Tuning a nanobody against a DUF4440 protein

The target is a DUF4440 domain-containing protein, possibly just one domain of it, and the binder is a 120-residue nanobody.

Target sequence: MPMTEKKLHEIYRTLVDGMIEKDTHAIDRVMMDGSYLTHITGYKQKKCEWLKAIEEETMKYYSVHEEFLEIIYRERTARVIARILVDARIDGYRNIWPLELTLFLVKFGKEWMISNIEAKMY

Starting nanobody: DVQLVESGGGLVQAGGSLGLSCAASGTNFSINLMGWYRQAPGKQREMVATSSPGGVAIYADSAKGRFTISRDNAKNTVYLQMNSLKPEDTAVYYCNYLYFRGLFPPRAYWGQGTQVTVSS

This is the structural model for those sequences.
Amino acid sequence: MPMTEKKLHEIYRTLVDGMIEKDTHAIDRVMMDGSYLTHITGYKQKKCEWLKAIEEETMKYYSVHEEFLEIIYRERTARVIARILVDARIDGYRNIWPLELTLFLVKFGKEWMISNIEAKMY
Amino acid sequence: DVQLVESGGGLVQAGGSLGLSCAASGTNFSINLMGWYRQAPGKQREMVATSSPGGVAIYADSAKGRFTISRDNAKNTVYLQMNSLKPEDTAVYYCNYLYFRGLFPPRAYWGQGTQVTVSS
Repeated sequence: MPMTEKKLHEIYRTLVDGMIEKDTHAIDRVMMDGSYLTHITGYKQKKCEWLKAIEEETMKYYSVHEEFLEIIYRERTARVIARILVDARIDGYRNIWPLELTLFLVKFGKEWMISNIEAKMY
Repeated sequence: DVQLVESGGGLVQAGGSLGLSCAASGTNFSINLMGWYRQAPGKQREMVATSSPGGVAIYADSAKGRFTISRDNAKNTVYLQMNSLKPEDTAVYYCNYLYFRGLFPPRAYWGQGTQVTVSS
């Protein structure tokens, strides 16, 4: 696996593991300031609001089962496309959500960071 | 409001097959999950199978390999084909329609339930 692909995969794992473990500091470190999560409804939630929702468990993630992962990168931009079955409670409603996450990443020097996340139901 | 019309329940011998269907009417939301839950006497209602609009199928362990969920988006209808039925599959089966209208909260609709009885 190319080194760039390994770094991008590690960022994806940091995000997903952080969601499950409520490690909002880990998520914060891989996401740009001013970044956002676009929910399946089209609602754009700022990073700080999303991390607060995780901390307060209005978005509680129990497990993630990966069905598909694709990493596409250029010199300074990348996308991680994941199709996942997410066991989560969102605003008191718990279900298994089939989500396609697209992580958009930008490279600053040697480091990659998430610029935004897009979620769709697949 | 969504109305759910369930059909296909009944009595079947162990090892047999049964097909359930559920049509949702009243509205057609693009972001939804349709599926089947069941409740046996004295037990909690449990998920059996769920289908996304894109055809992603999610099964409980007890249903894998024996049950197949499918859907017809044009008719807003979900189907559950149950094969190799066992007496422990005996339960009331409920259609579920879960949809989003904005971020919070999702809405859930339930059918009235259809009895499935598997005799040994």

The site is largely hydrophobic and formed mostly by strands, including the target's Tyr43, Tyr93, Trp97, Pro98, Met121 and Tyr122. All three nanobody CDR loops reach it. Numbering runs sequentially along each chain, not by an antibody scheme.

Nothing here is measured in a lab: every structure and outcome is computed. Each round modifies the working design, the best so far, and is compared with it.

1. Problem: What does S52F/N96Y/G102D do to predicted affinity? Solution: It lowers it, and no reliable complex emerges. In the starting design, CDR2's Ser52 rests against the target's Met121 and hydrogen-bonds to its Tyr122 backbone, a bond phenylalanine's side chain cannot make. The binder's Asn96 and Gly102 have little target contact, but their substitutions could also contribute.

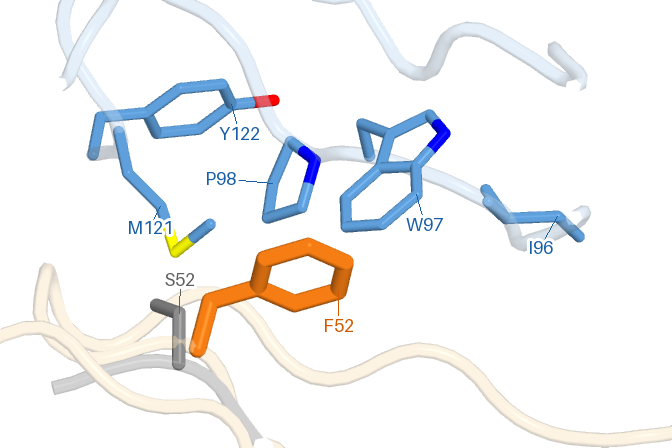
S52F overlaid on the earlier pose near target Met121 and Tyr122, with the old side chain gray, the new one orange and target residues blue. Each close-up shows one of several predicted models, with close polar atoms joined by dashes; the text follows the consensus of the predictions, so the two can differ.

2. Problem: Could L33I/S52L/P106G weaken the interaction? Solution: Yes, it is predicted to, and the binding position becomes uncertain. Besides removing the Ser52 hydroxyl, it reshapes CDR1's Leu33, which lies against the target's Trp97, Pro98 and Met121, and removes CDR3's proline ring from target Tyr93. No single cause can be picked out.

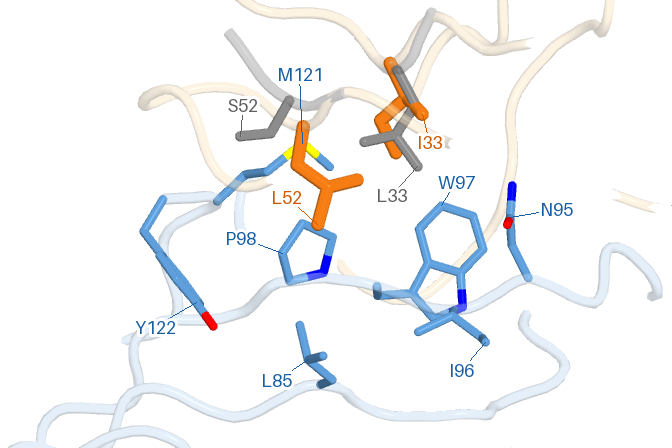
L33I and S52L overlaid on the earlier pose beside target Trp97, Pro98, Met121 and Tyr122.

3. Problem: I need a binder at least as good as the working design. Does S52T clear that bar? Solution: No, it is predicted to fall short, with no dependable placement. Threonine keeps a hydroxyl, but its extra methyl group may crowd the target's Met121 or misalign the bond to Tyr122.

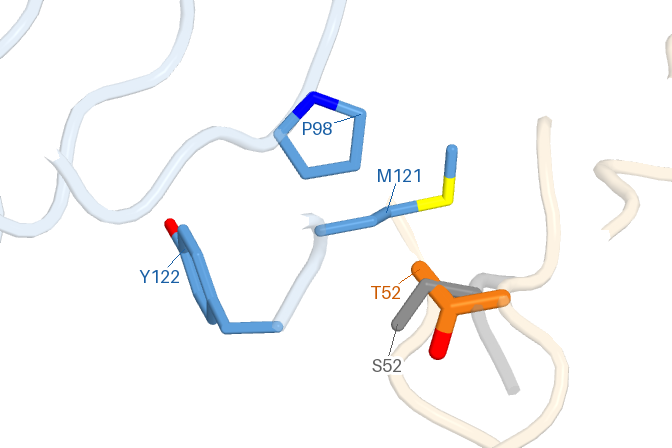
S52T beside target Pro98, Met121 and Tyr122.

4. Problem: Is the nanobody a worse binder after L33Y/I58T/F100Y? Solution: Yes, it is predicted to bind worse and finds no convincing fit. The binder's Ile58 originally meets target Leu85, Ile96 and Pro98, while its Phe100 meets Ile40 and Trp97. Each substitution brings a hydroxyl to a nonpolar contact, and Tyr33 adds bulk, which together may spoil the packing.

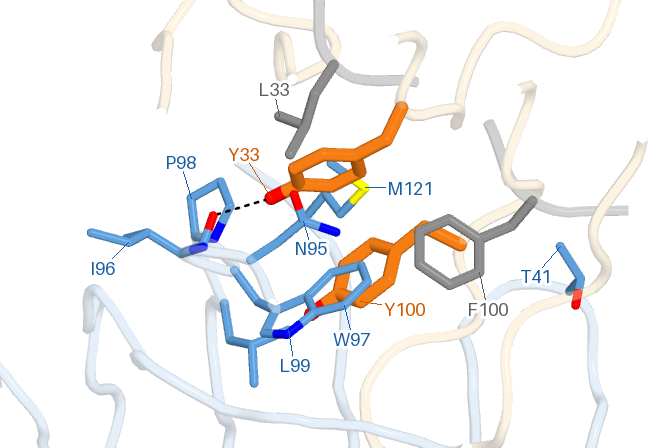
F100Y and L33Y near target Thr41, Trp97, Pro98 and Met121.

5. Problem: Would S52V/V56W/L103T/F104H be preferred for engaging the target? Solution: No, the working design is predicted to bind better, and the variant cannot be placed reliably. Serine's hydrogen bond goes, tryptophan may crowd target Pro98 and Tyr122, and more polar residues replace CDR3's contacts with target Tyr43 and Met59. Any of these could matter.

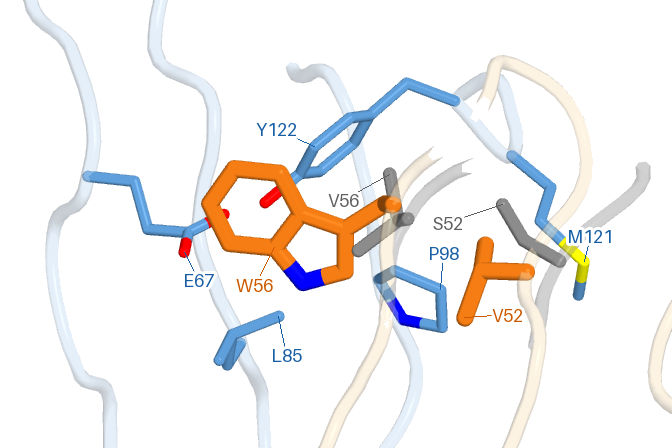
S52V and V56W overlaid on the earlier pose near target Pro98, Met121 and Tyr122.

6. Problem: What does F104L do to predicted affinity? Solution: It lowers it, leaving the complex poorly defined. CDR3's Phe104 leans on the target's Met59, and in this loop a smaller leucine may not reach far enough to replace the ring.

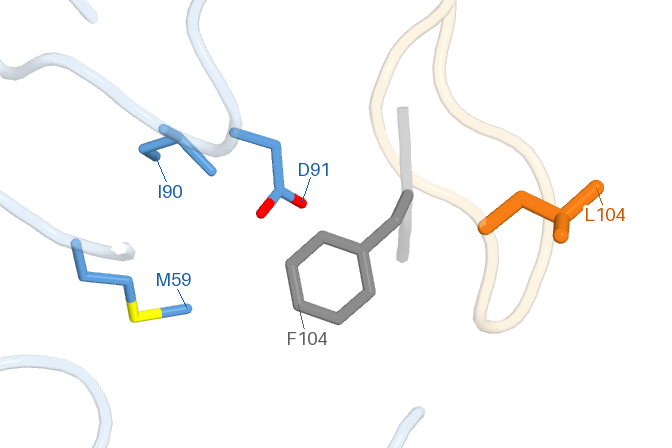
F104L near target Met59, Ile90 and Asp91.

7. Problem: Could S52V/L98V/P106Y weaken the interaction? Solution: Yes, the prediction is weaker binding, without a trustworthy arrangement. Beyond losing serine, the binder shortens Leu98, which touches target Tyr93, Asn95 and Trp97, and swaps compact Pro106 for a large ring beside Tyr93. These effects cannot be separated.

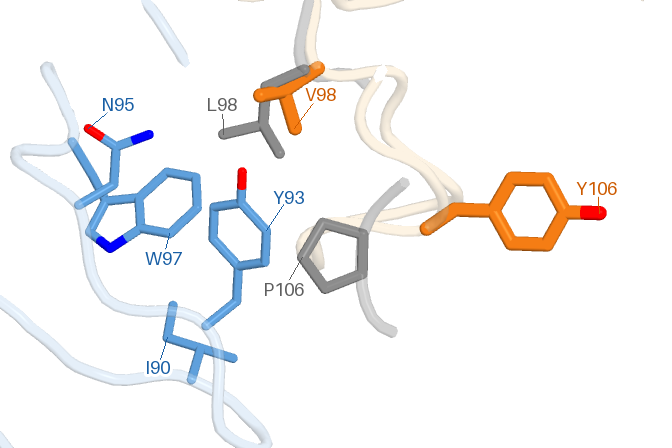
L98V and P106Y overlaid on the earlier pose near target Tyr93, Asn95 and Trp97.

8. Problem: Does N96M/G102Y/F104N at least equal the working design? Solution: Yes, it is predicted to roughly match it, though it is not carried forward. The binder's Asn104 loses phenylalanine's contact with target Met59, while Tyr102 settles against target Gly42 and Tyr43, and Met96 only grazes target Asn95. The gain may offset the loss.

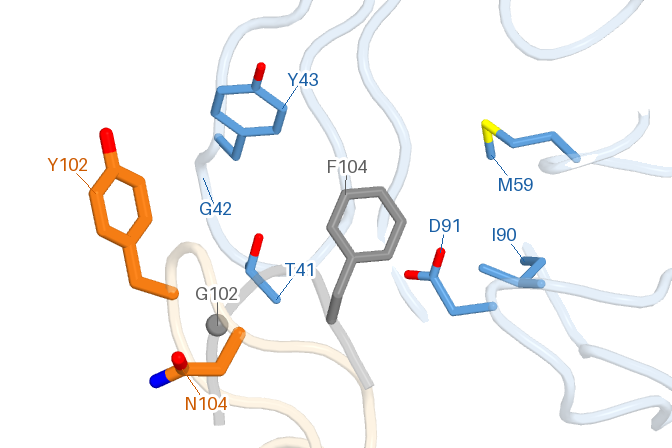
G102Y and F104N near target Gly42, Tyr43 and Met59.

9. Problem: Is the nanobody a worse binder after S52T/I58V/L103P? Solution: Yes, it is predicted to bind worse, with no clear docking position. S52T alone has this effect, so little can be learned about trimming Ile58 beside target Leu85, Ile96 and Pro98, or placing proline beside target Tyr43.

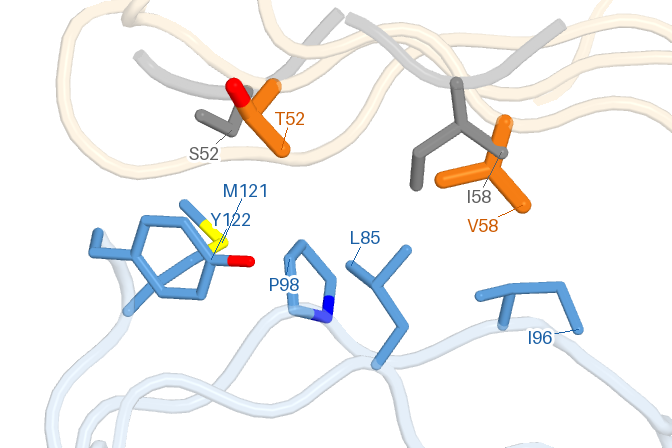
I58V and S52T near target Leu85, Ile96, Pro98 and Tyr122.

10. Problem: Would S52A be preferred over the working design? Solution: No, the prediction favors the working design, and the variant's placement is unreliable. Alanine should fit wherever serine does but cannot make its hydrogen bond to the target's Tyr122 backbone. Together with S52T, this suggests the position needs both a hydroxyl and small size.

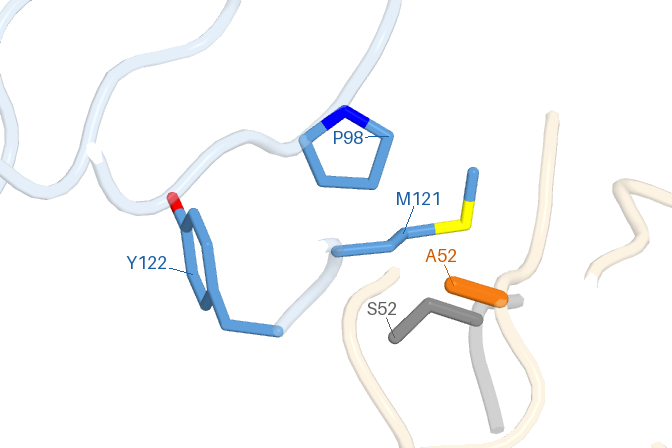
S52A beside target Pro98, Met121 and Tyr122.

11. Problem: What does V56T/L103P/P105T/A108Q do to predicted affinity? Solution: It raises it greatly, and this becomes the working design. Thr56 keeps valine's packing on target Pro98 and Tyr122 and adds a hydrogen bond to the Tyr122 backbone. Pro103 stays against target Tyr43, and its backbone now hydrogen-bonds to target Thr41. Thr105 brushes target Asp91, and Gln108 retains alanine's contact with target Tyr93. Elsewhere in CDR3, Phe104 gains target Tyr43 and Gln45, Pro106 gains Ile90, and Leu98 loses Tyr93. The new bonds and a reseated loop plausibly share the credit.

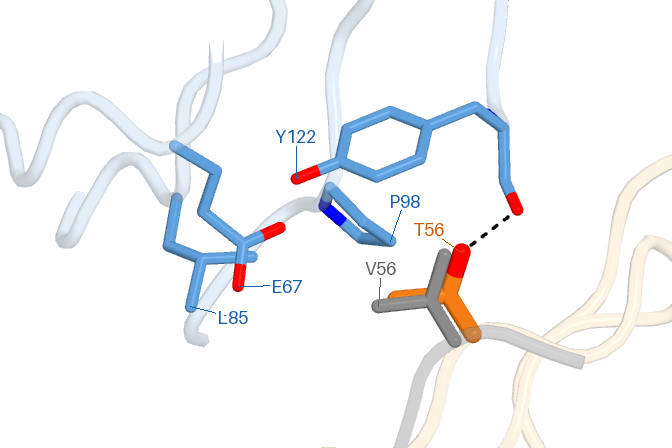
V56T near target Leu85, Pro98 and Tyr122.

12. Problem: Could F104L weaken the interaction of this working design? Solution: Unlikely; it is predicted to strengthen it and is kept. Phenylalanine touches target His39, Tyr43, Gln45 and Met59, whereas leucine keeps only His39 and Tyr43, and the binder's Ile31 gains target Thr41. The contacts do not clearly explain the improvement. The contrast with round 6 suggests that the remodelled loop accommodates leucine better.

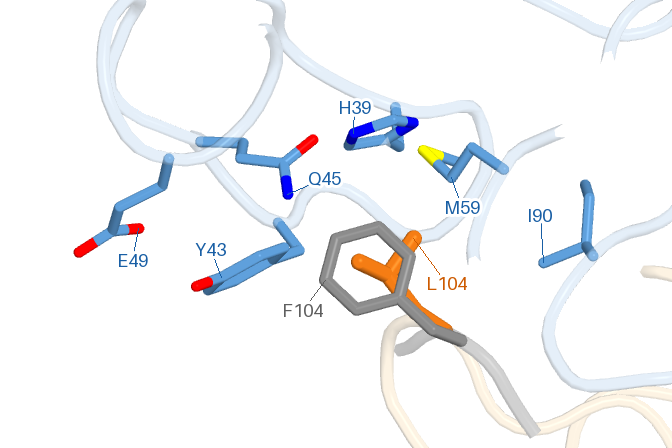
F104L near target His39, Tyr43, Gln45 and Met59.

13. Problem: Is L33I/I58V/R107G at least as good as the working design? Solution: Yes, it is predicted to surpass it and is carried forward. Ile33 keeps target Trp97 and Met121, and Val58 keeps Leu85 and Ile96, but both leave Pro98. Arg107 only skims target Asp91 and Tyr93, and glycine still skims Tyr93. The binder's Leu104 picks up target Met59, while Pro106 loses a contact with target Trp97. The fit may be less strained, though no substitution is tested alone.

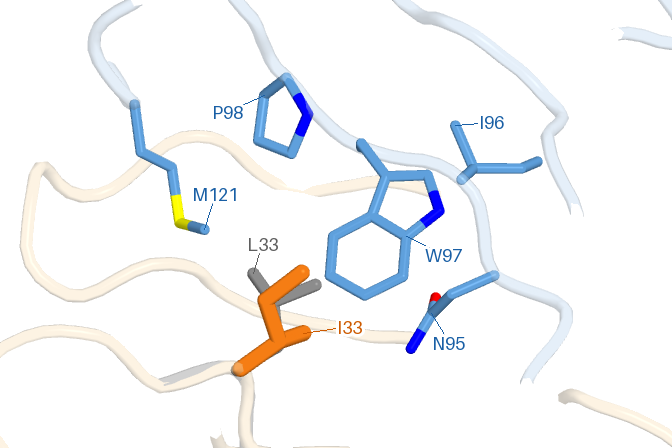
L33I near target Trp97, Pro98 and Met121.

14. Problem: Is the nanobody a worse binder after T56I? Solution: Yes, it is predicted to bind worse. Isoleucine still rests on target Pro98 and Tyr122, but the hydrogen bond to the Tyr122 backbone disappears, and the binder's Val58 slips off target Leu85. Threonine's hydroxyl appears more useful here than extra hydrophobic bulk.

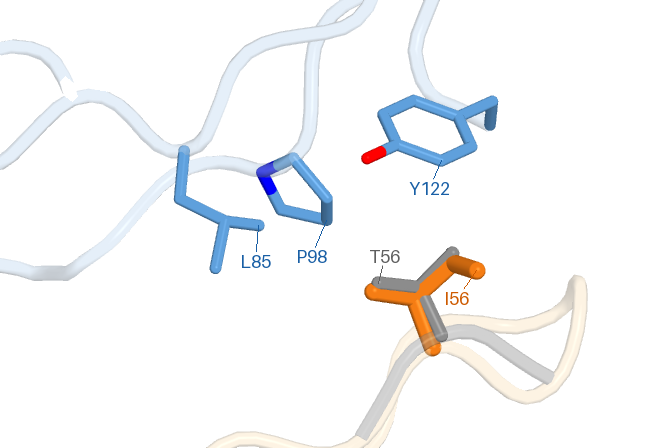
T56I near target Leu85, Pro98 and Tyr122.

15. Problem: Would I33Y/T56L/F100M be preferred for engaging the target? Solution: No, the working design is predicted to bind far better, and the variant has no credible binding position. Tyrosine may crowd target Trp97 and Met121, leucine forfeits threonine's hydrogen bond, and methionine replaces the ring lying against target Ile40, Thr41 and Trp97. Their individual shares are unknown.

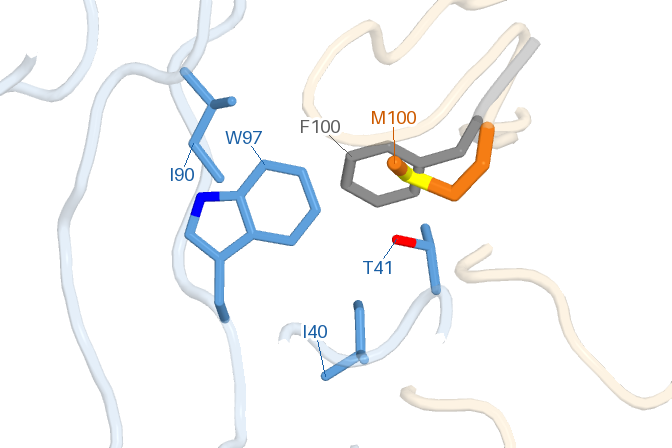
F100M overlaid on the earlier pose near target Ile40, Thr41 and Trp97.

16. Problem: What does T105G do to predicted affinity? Solution: It lowers it sharply. Both residues merely graze target Asp91, and the binder's Leu104 loses target Met59, which hardly explains so large a drop. Glycine may make this part of CDR3 too flexible.

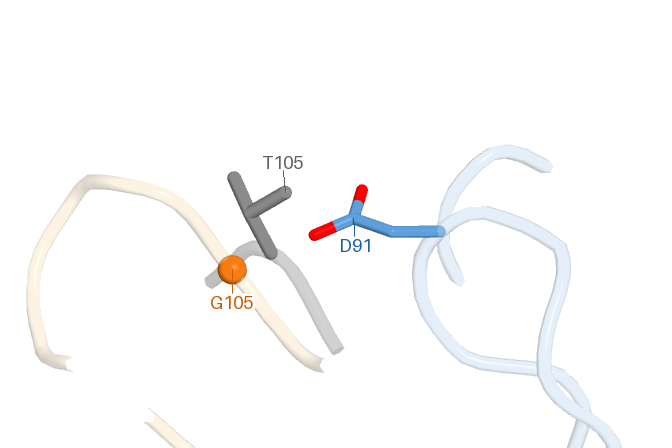
T105G beside target Asp91.

The best design comes from round 13. It carries L33I/V56T/I58V/L103P/F104L/P105T/R107G/A108Q, has a confidently modelled interface and is predicted to bind far better than the start.

Final nanobody: DVQLVESGGGLVQAGGSLGLSCAASGTNFSINIMGWYRQAPGKQREMVATSSPGGTAVYADSAKGRFTISRDNAKNTVYLQMNSLKPEDTAVYYCNYLYFRGPLTPGQYWGQGTQVTVSS

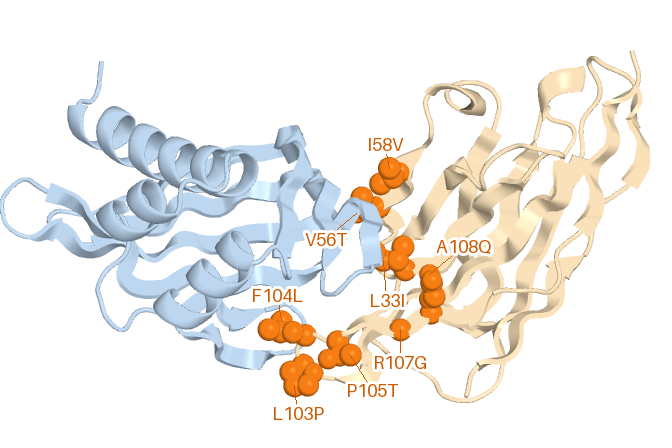
The whole final complex, with the target pale blue, the binder pale orange and side chains differing from the start as orange spheres.

What does this target want from a binder? The predictions favor small hydroxyl-bearing residues, Ser52 and Thr56, that hydrogen-bond to its Tyr122 backbone. Around them, they favor modest aliphatic side chains, with Ile33 on target Trp97 and Met121 and Val58 on Leu85 and Ile96. The binder's Ile31, Leu98 and aromatic Phe100 stay in place, together covering target Ile40, Thr41, Asn95 and Trp97.

In CDR3, the favored arrangement has Pro103's backbone bonded to target Thr41, Leu104 against His39, Tyr43 and Met59, and Pro106 and Gln108 on Tyr93. Leucine at 104 is favored only in the remodelled loop. The predictions argue against replacing Ser52, losing the hydroxyl at 56 or putting glycine at 105, and more tentatively against tyrosine at 33, which is tried only alongside other substitutions.